The surface our binder covers is a helical face of peptide chain release factor 2 from Chlamydiota, a protein that helps end translation at stop codons. On this face, hydrophobic side chains sit among charged ones. We approach it with a helical minibinder of 65 residues.

Here is the target: MKKDKMHKFFDDKAMIIDNLRSIKSNLEEIEEISLFDPDETLYNEILSLIDDAKASDTSSALAEIIQKAKVIETALDSWFAKEGIETLELSWPEF

And here is our starting binder: PNLAGLTEEEIEYLVDQFRNNPDGRDPYDYFRYILYDLFGKDDLSDDEIDILYNDFIAFLEELDN

Here is the predicted structure of the unmutated complex.
Amino acid sequence: MKKDKMHKFFDDKAMIIDNLRSIKSNLEEIEEISLFDPDETLYNEILSLIDDAKASDTSSALAEIIQKAKVIETALDSWFAKEGIETLELSWPEF
Amino acid sequence: PNLAGLTEEEIEYLVDQFRNNPDGRDPYDYFRYILYDLFGKDDLSDDEIDILYNDFIAFLEELDN
């Protein structure tokens, strides 16, 4: 039981970091990024979330990161849908 | 801990990943990824990582015997 919880934590953390990096990479590939993210607000937040996730040692901290990341993901998927691009629809761990 | 700076839980996770869940990455690169990104050990020098990696591989080989 304790061993399974610890492995789940690291597996969830790995999934969260991978998802955050996927969002970051997709932001970097937008040709007219100034139309979507004119002040780089979302880009700078995703960078901060990656750092926060690496530093996280509790499920509660990771859960907060997920909620903030989902806001960015939703905005990005909405943009992609308007452009006819396949949406990310990332899978996030549940706590 | 025998592996300097790693908790028992961190060591157990490493063993699980290397024995039960190979992902096809270079073992050294995967070890660095886990330490830096999952364990938050990103202030370790390359020399310190090399020492930990070799100690971990030796530890892992002992468990297989």

Every structure and binding outcome we will discuss is computed, and none is measured. Each candidate is made from the best design so far, the incumbent, and compared with it. Mutations are always in the binder, and I will say when a residue is the target's.

## Candidate 1

We begin with E9F+Q17G+L38M. On helix 1, E9 forms a salt bridge with target K2 and rests on target M6, while Q17 grazes target D11. On helix 2, L38 lies against target K13 and A14, with a backbone hydrogen bond to that lysine.

This combination greatly weakens predicted binding. The binder can no longer be placed reliably, so we have no new contacts to read and cannot single out a culprit.

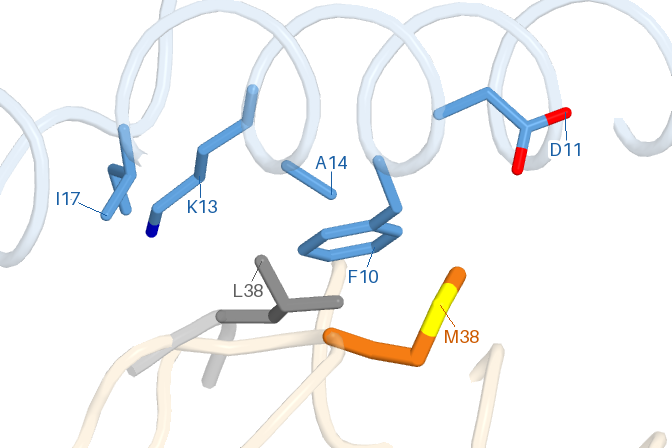
L38M, with the old side chain gray, the new one orange, and target F10, D11, K13, A14 and I17 blue. Each close-up shows one of several predicted models, with close polar atoms joined by dashes; a bond that most other predictions lack is treated as absent in the text.

## Candidate 2

Now take L38V alone, shortening the side chain that meets target K13 and A14.

The expected effect on affinity is detrimental. Valine keeps the backbone hydrogen bond and the contact with target A14, but trades packing against target K13 for target F10. Binder D42 also pairs with target K54. In this setting, apparently, those gains do not repay the loss of leucine's reach.

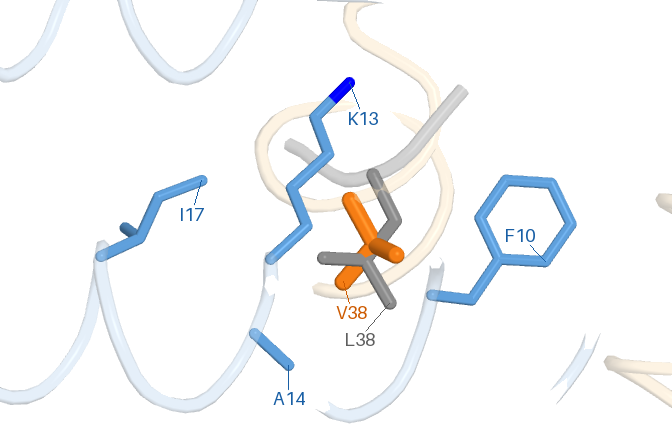
L38V beside target F10, K13, A14 and I17.

## Candidate 3

Next is Y13Q. This helix 1 tyrosine lies across target H7 and F10 and hydrogen bonds to target D11.

When Y13Q is introduced, the modelled complex is far weaker, with no dependable arrangement. Glutamine can still form hydrogen bonds, so I suspect that what it lacks is the ring's reach and broad packing surface.

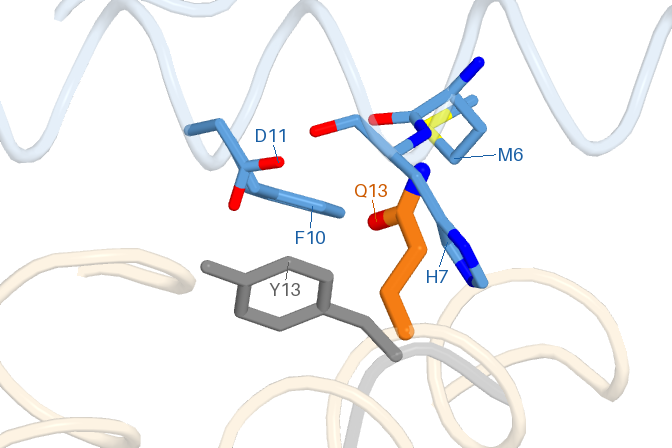
Y13Q laid onto the earlier design's pose, with target M6, H7, F10 and D11.

## Candidate 4

Consider D16S+D37E+L38F. D16, on helix 1, leans on target H7. On helix 2, D37 forms salt bridges with target R21 and K54, and L38 meets target K13 and A14.

This variant shows sharply reduced binding in the prediction, and its position on the target is uncertain. A rigid ring may be awkward at position 38, but either partner mutation could contribute.

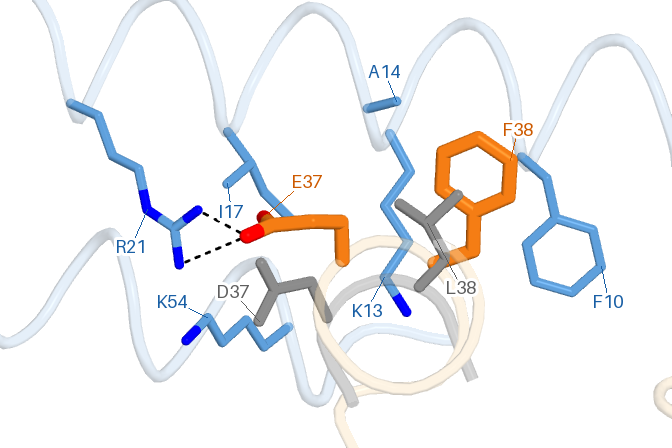
L38F and D37E near target F10, K13, A14, R21 and K54.

## Candidate 5

Here we have E12H+Y13H+F39L+G40W. On helix 1, E12 brushes target K3 and H7, while Y13 engages target H7, F10 and D11. F39, on helix 2, presses on target F10, and G40, in the following loop, just reaches target K54.

With these in place, the target is predicted to be engaged far worse than by the incumbent, and no trustworthy complex emerges. Altering both rings that meet target F10 is a plausible cause, though nothing here isolates it.

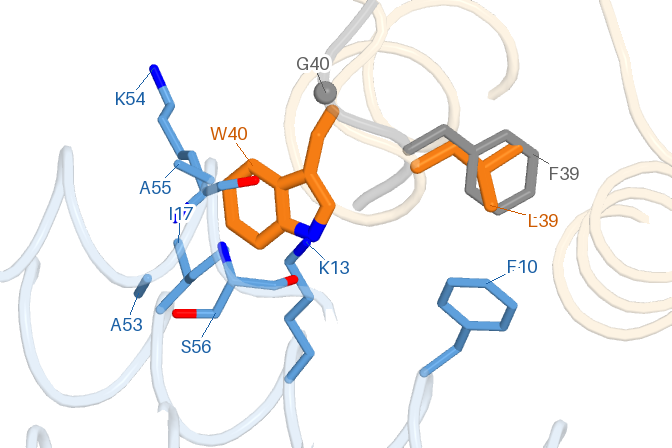
G40W and F39L laid onto the earlier design's pose, near target F10, K13, I17 and K54.

## Candidate 6

Still working from the starting binder, we try E12D+Q17K+G40S. All three old residues make only glancing contact: E12 with target K3 and H7, Q17 with target D11, and G40 with target K54.

The trio improves predicted binding and gives us a new incumbent. D12 settles against target K3, K17 forms a salt bridge with target D11, and S40 hydrogen bonds to target K13 and the backbone of target K54. Binder E9 loses its bridge to target K2. Turning marginal contacts into complementary ones probably outweighs that loss, though the credit belongs to the group.

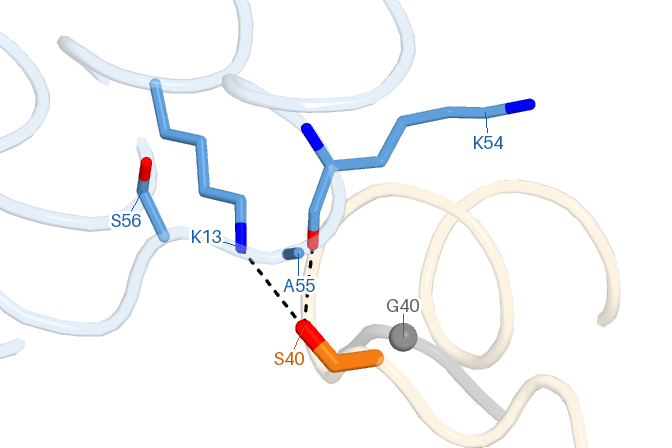
G40S beside target K13, K54, A55 and S56.

## Candidate 7

Next comes A4S+D16L+R25K+L38V. A4 and R25 sit in loops without lasting target contact. D16 touches target H7, and L38 touches target K13 and A14.

The computed effect on affinity is strongly detrimental. Yet S4 and K25 stay unengaged, L16 still meets target H7, V38 meets target F10 and A14, and binder D42 pairs with target K54. These contacts do not explain so large a loss.

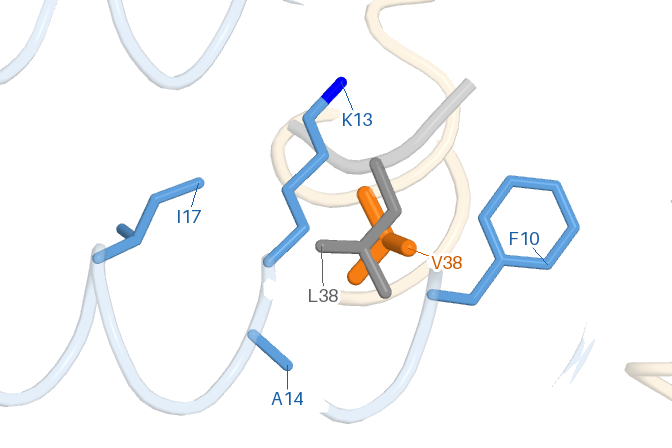
L38V with target F10, K13, A14 and I17 around it.

## Candidate 8

Y33F removes a single hydroxyl from helix 2, where the tyrosine only skims target A14, D18 and R21.

When Y33F is introduced, the predicted complex is tighter, and we carry it forward. The ring now sits against target A14, and binder R25 gains a salt bridge with target D18. A hydroxyl is costly to bury without a good partner, so removing it may let the ring settle onto the small, nonpolar alanine.

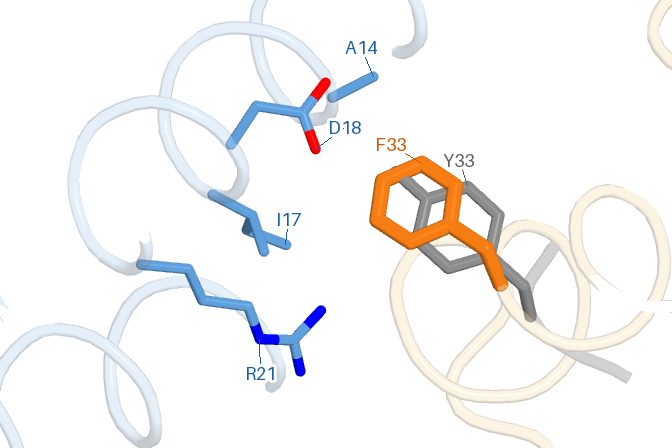
Y33F facing target A14, I17, D18 and R21.

## Candidate 9

On that incumbent we try A4S+D23G+L38V. Loop residues A4 and D23 have no persistent contact, while L38 rests on target K13 and A14.

This variant shows essentially unchanged predicted binding, so the incumbent stays. Neither loop position engages, and V38 again meets target F10 and A14. Binder F33, D37 and D42 gain contacts with target D18, I17 and K54, respectively. Notice that extra contacts need not bring a net benefit.

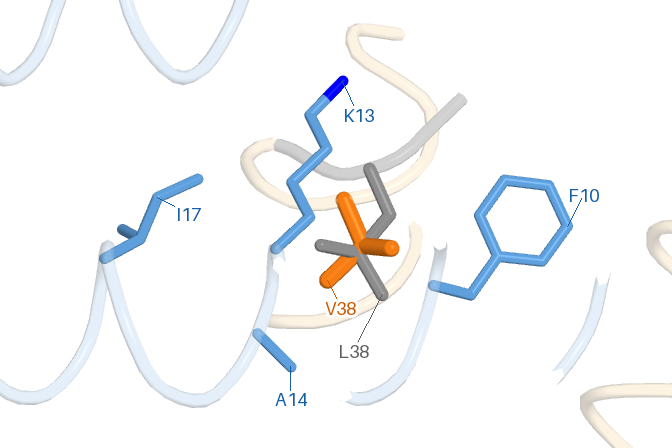
L38V near target F10, K13, A14 and I17.

## Candidate 10

What does L38V do by itself in this background? The leucine again starts against target K13 and A14.

With L38V in place, the modelled target is engaged about as well as by the incumbent, which we keep. The contacts shift just as in the previous candidate, suggesting that its loop mutations matter little. The same valine is a setback in the starting binder, so its effect appears to depend on the surrounding interface.

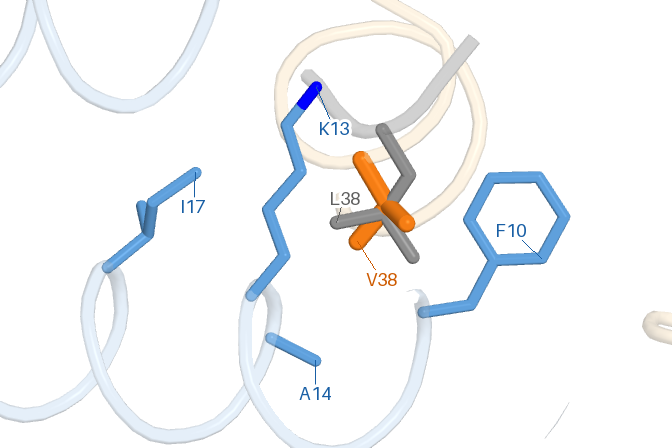
L38V alongside target F10, K13, A14 and I17.

## Candidate 11

Now for E9Q+D37E+L38V+F39Q. E9 touches target M6, D37 bridges target R21 and K54, L38 meets target K13 and A14, and F39 lies on target F10.

This set severely weakens computed binding. Q9 and E37 preserve their predecessors' contacts, but Q39 has no stable partner, and V38 keeps only target F10, losing the backbone hydrogen bond. A polar side chain at 39 may loosen this end of helix 2, although it is not tested alone.

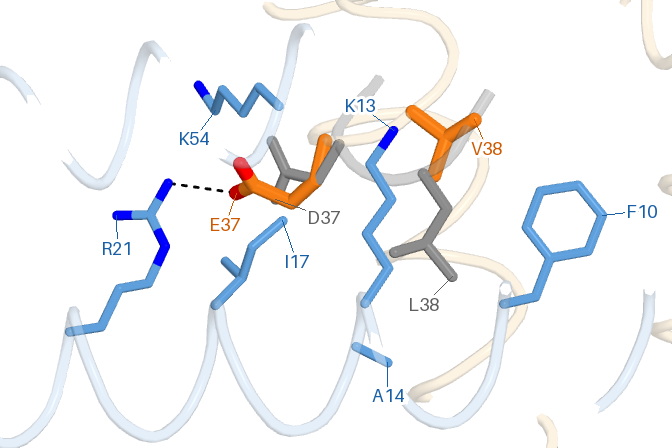
D37E and L38V with target F10, K13, A14, R21 and K54.

## Candidate 12

A4S, by itself, adds a hydroxyl at a loop position with no regular contact with the target.

Essentially no effect on affinity is expected, and the incumbent stands. Serine does not engage either, which probably accounts for the result. A salt bridge between binder D12 and target K3 disappears at little apparent cost.

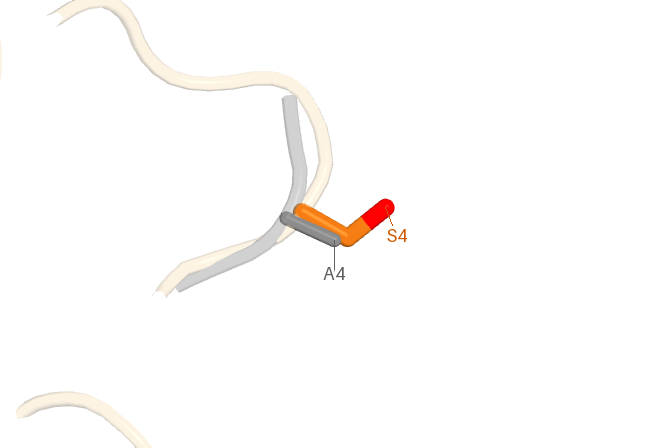
A4S, with no target residue close enough to be drawn.

## Candidate 13

L38H puts an imidazole where leucine nestles against target K13 and A14.

When L38H is introduced, the predicted complex is much weaker and has no well-defined geometry. This time we can blame one mutation. My inference is that a polar, flat ring suits neither the alanine's methyl group nor the lysine's hydrocarbon stem.

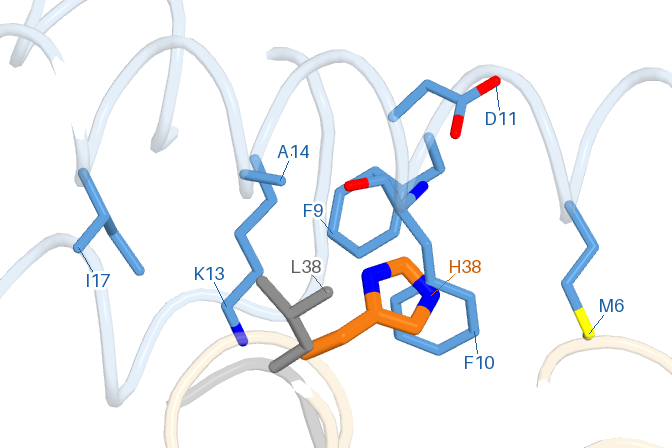
L38H laid onto the earlier design's pose, near target F10, K13, A14 and I17.

## Candidate 14

Take E9V+D16L+L38V+F59Y. E9 rests on target M6, D16 on target H7, and L38 on target K13 and A14. F59, on helix 3, makes no sustained contact.

This variant shows improved predicted binding and becomes the incumbent. V9 meets target M6, L16 only grazes target H7, and Y59 stays unengaged. V38 contacts target F10 and A14, keeping its backbone hydrogen bond. Binder E10, F33 and D37 gain packing against target F10, D18 and I17, respectively. A nonpolar valine may suit the methionine better than glutamate does, but we cannot assign the gain to one mutation.

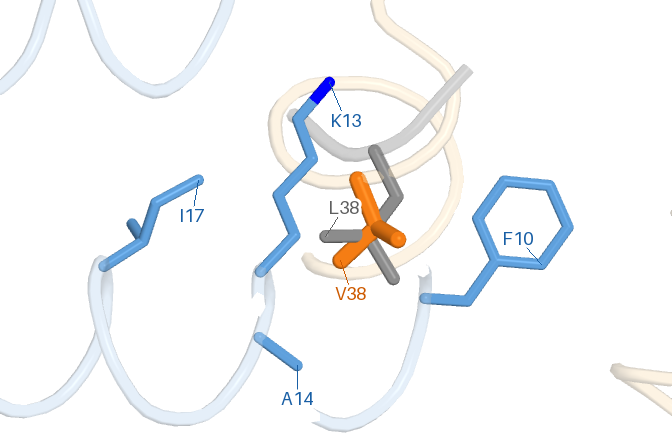
L38V next to target F10, K13, A14 and I17.

## Candidate 15

D37L replaces an aspartate that touches target I17 and forms salt bridges with target R21 and K54.

With D37L in place, the target is expected to be engaged about as well as by the incumbent, so aspartate stays. Leucine lies against target I17, R21 and K54, and binder V9 picks up target K3. Arginine and lysine have long hydrocarbon stems, and packing along them may compensate for the lost charge pairs.

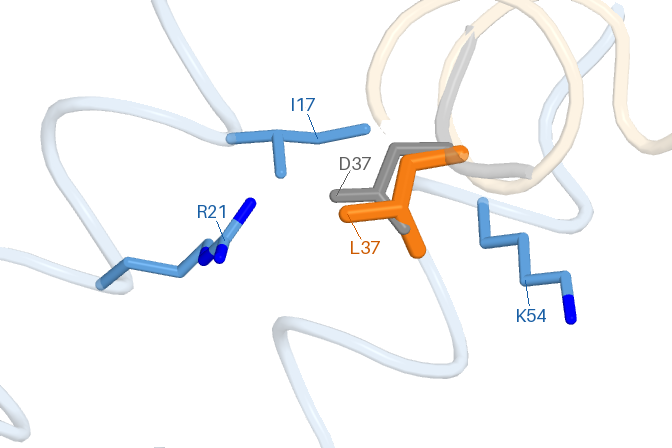
D37L among target I17, R21 and K54.

## Candidate 16

We turn to D12E+Y13I+R25E+F33D. D12 pairs with target K3, and R25 with target D18. Y13 covers target H7, F10 and D11, while F33 covers target A14, I17 and D18.

Together these weaken predicted binding drastically, leaving no credible placement. Two aromatic rings are gone and two new negative charges would lie near target D18, so lost packing and repulsion are both reasonable suspects.

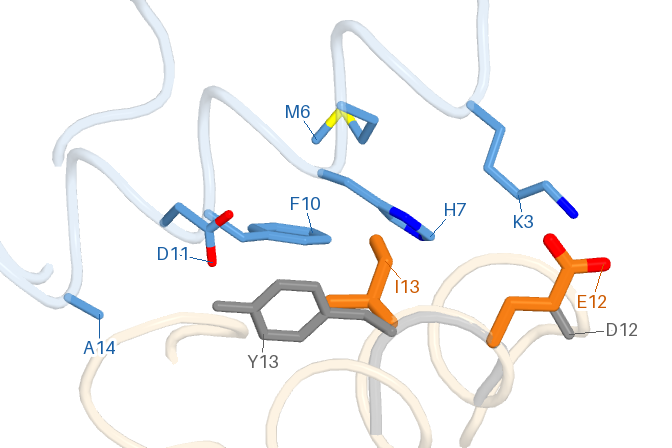
Y13I and D12E laid onto the earlier design's pose, near target K3, H7, F10 and D11.

## Candidate 17

Here is D37W+F39V+D42Y. D37 touches target I17 and bridges target R21 and K54, F39 lies on target F10, and loop residue D42 pairs with target K54.

The predicted effect on affinity is heavily detrimental. W37 reaches target I17, I50 and K54, and V39 still meets target F10. Binder Y42 and Y36 both pack and hydrogen bond with target K54, while binder F33 loses target D18. Perhaps these new contacts cannot offset removing both acidic partners of that lysine while shrinking residue 39.

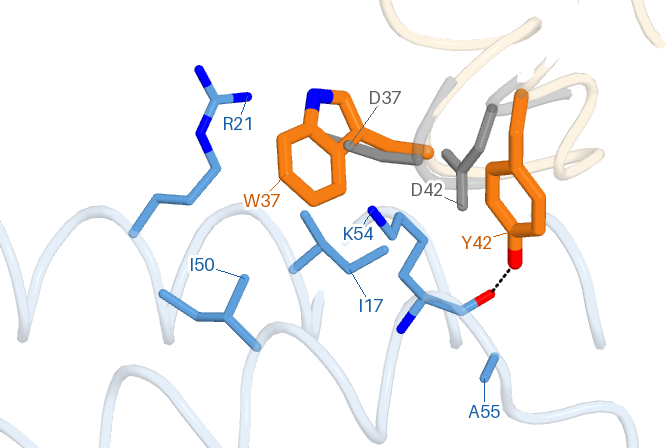
D37W and D42Y near target I17, R21, I50 and K54.

## What this target wants

The overall best is candidate 14, which carries E9V+E12D+D16L+Q17K+Y33F+L38V+G40S+F59Y. It is predicted to bind far better than the starting design, through a confidently modelled interface.

Its sequence is: PNLAGLTEVEIDYLVLKFRNNPDGRDPYDYFRFILYDVFSKDDLSDDEIDILYNDFIAYLEELDN

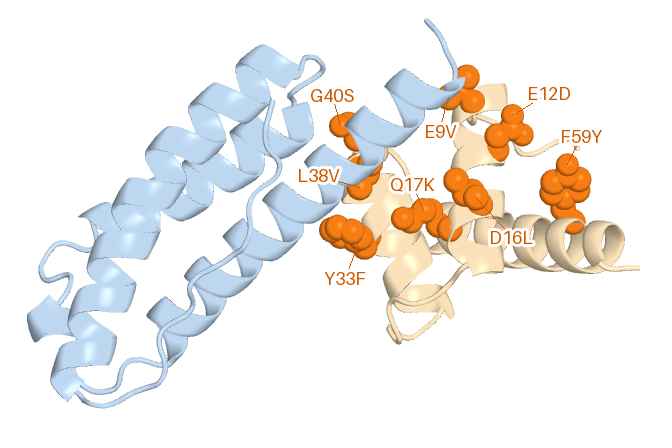
The final complex, with the target pale blue, the binder pale orange, and side chains that differ from the start as orange spheres.

At the centre, the predictions favor aromatic packing: Y13 across target H7, F10 and D11, F39 against target F10, and F33 over target A14 and I17. Single mutations support the choices at 13 and 33, whereas the case for 39 rests on combinations. Position 38 favors a branched aliphatic side chain, with valine matching leucine only in the remodelled interface.

Around that centre, they favor complementary partners, mostly tested in groups: V9 for target M6, D12 for target K3, K17 for target D11, R25 for target D18, S40 for target K13, and D42 for target K54. Position 37 accepts either aspartate's charge pairs or leucine's packing.

The predictions argue against giving up the tyrosine at 13 or putting histidine at 38. More tentatively, they discourage shrinking residue 39, placing acids opposite target D18, and replacing both acidic partners of target K54 with bulky rings.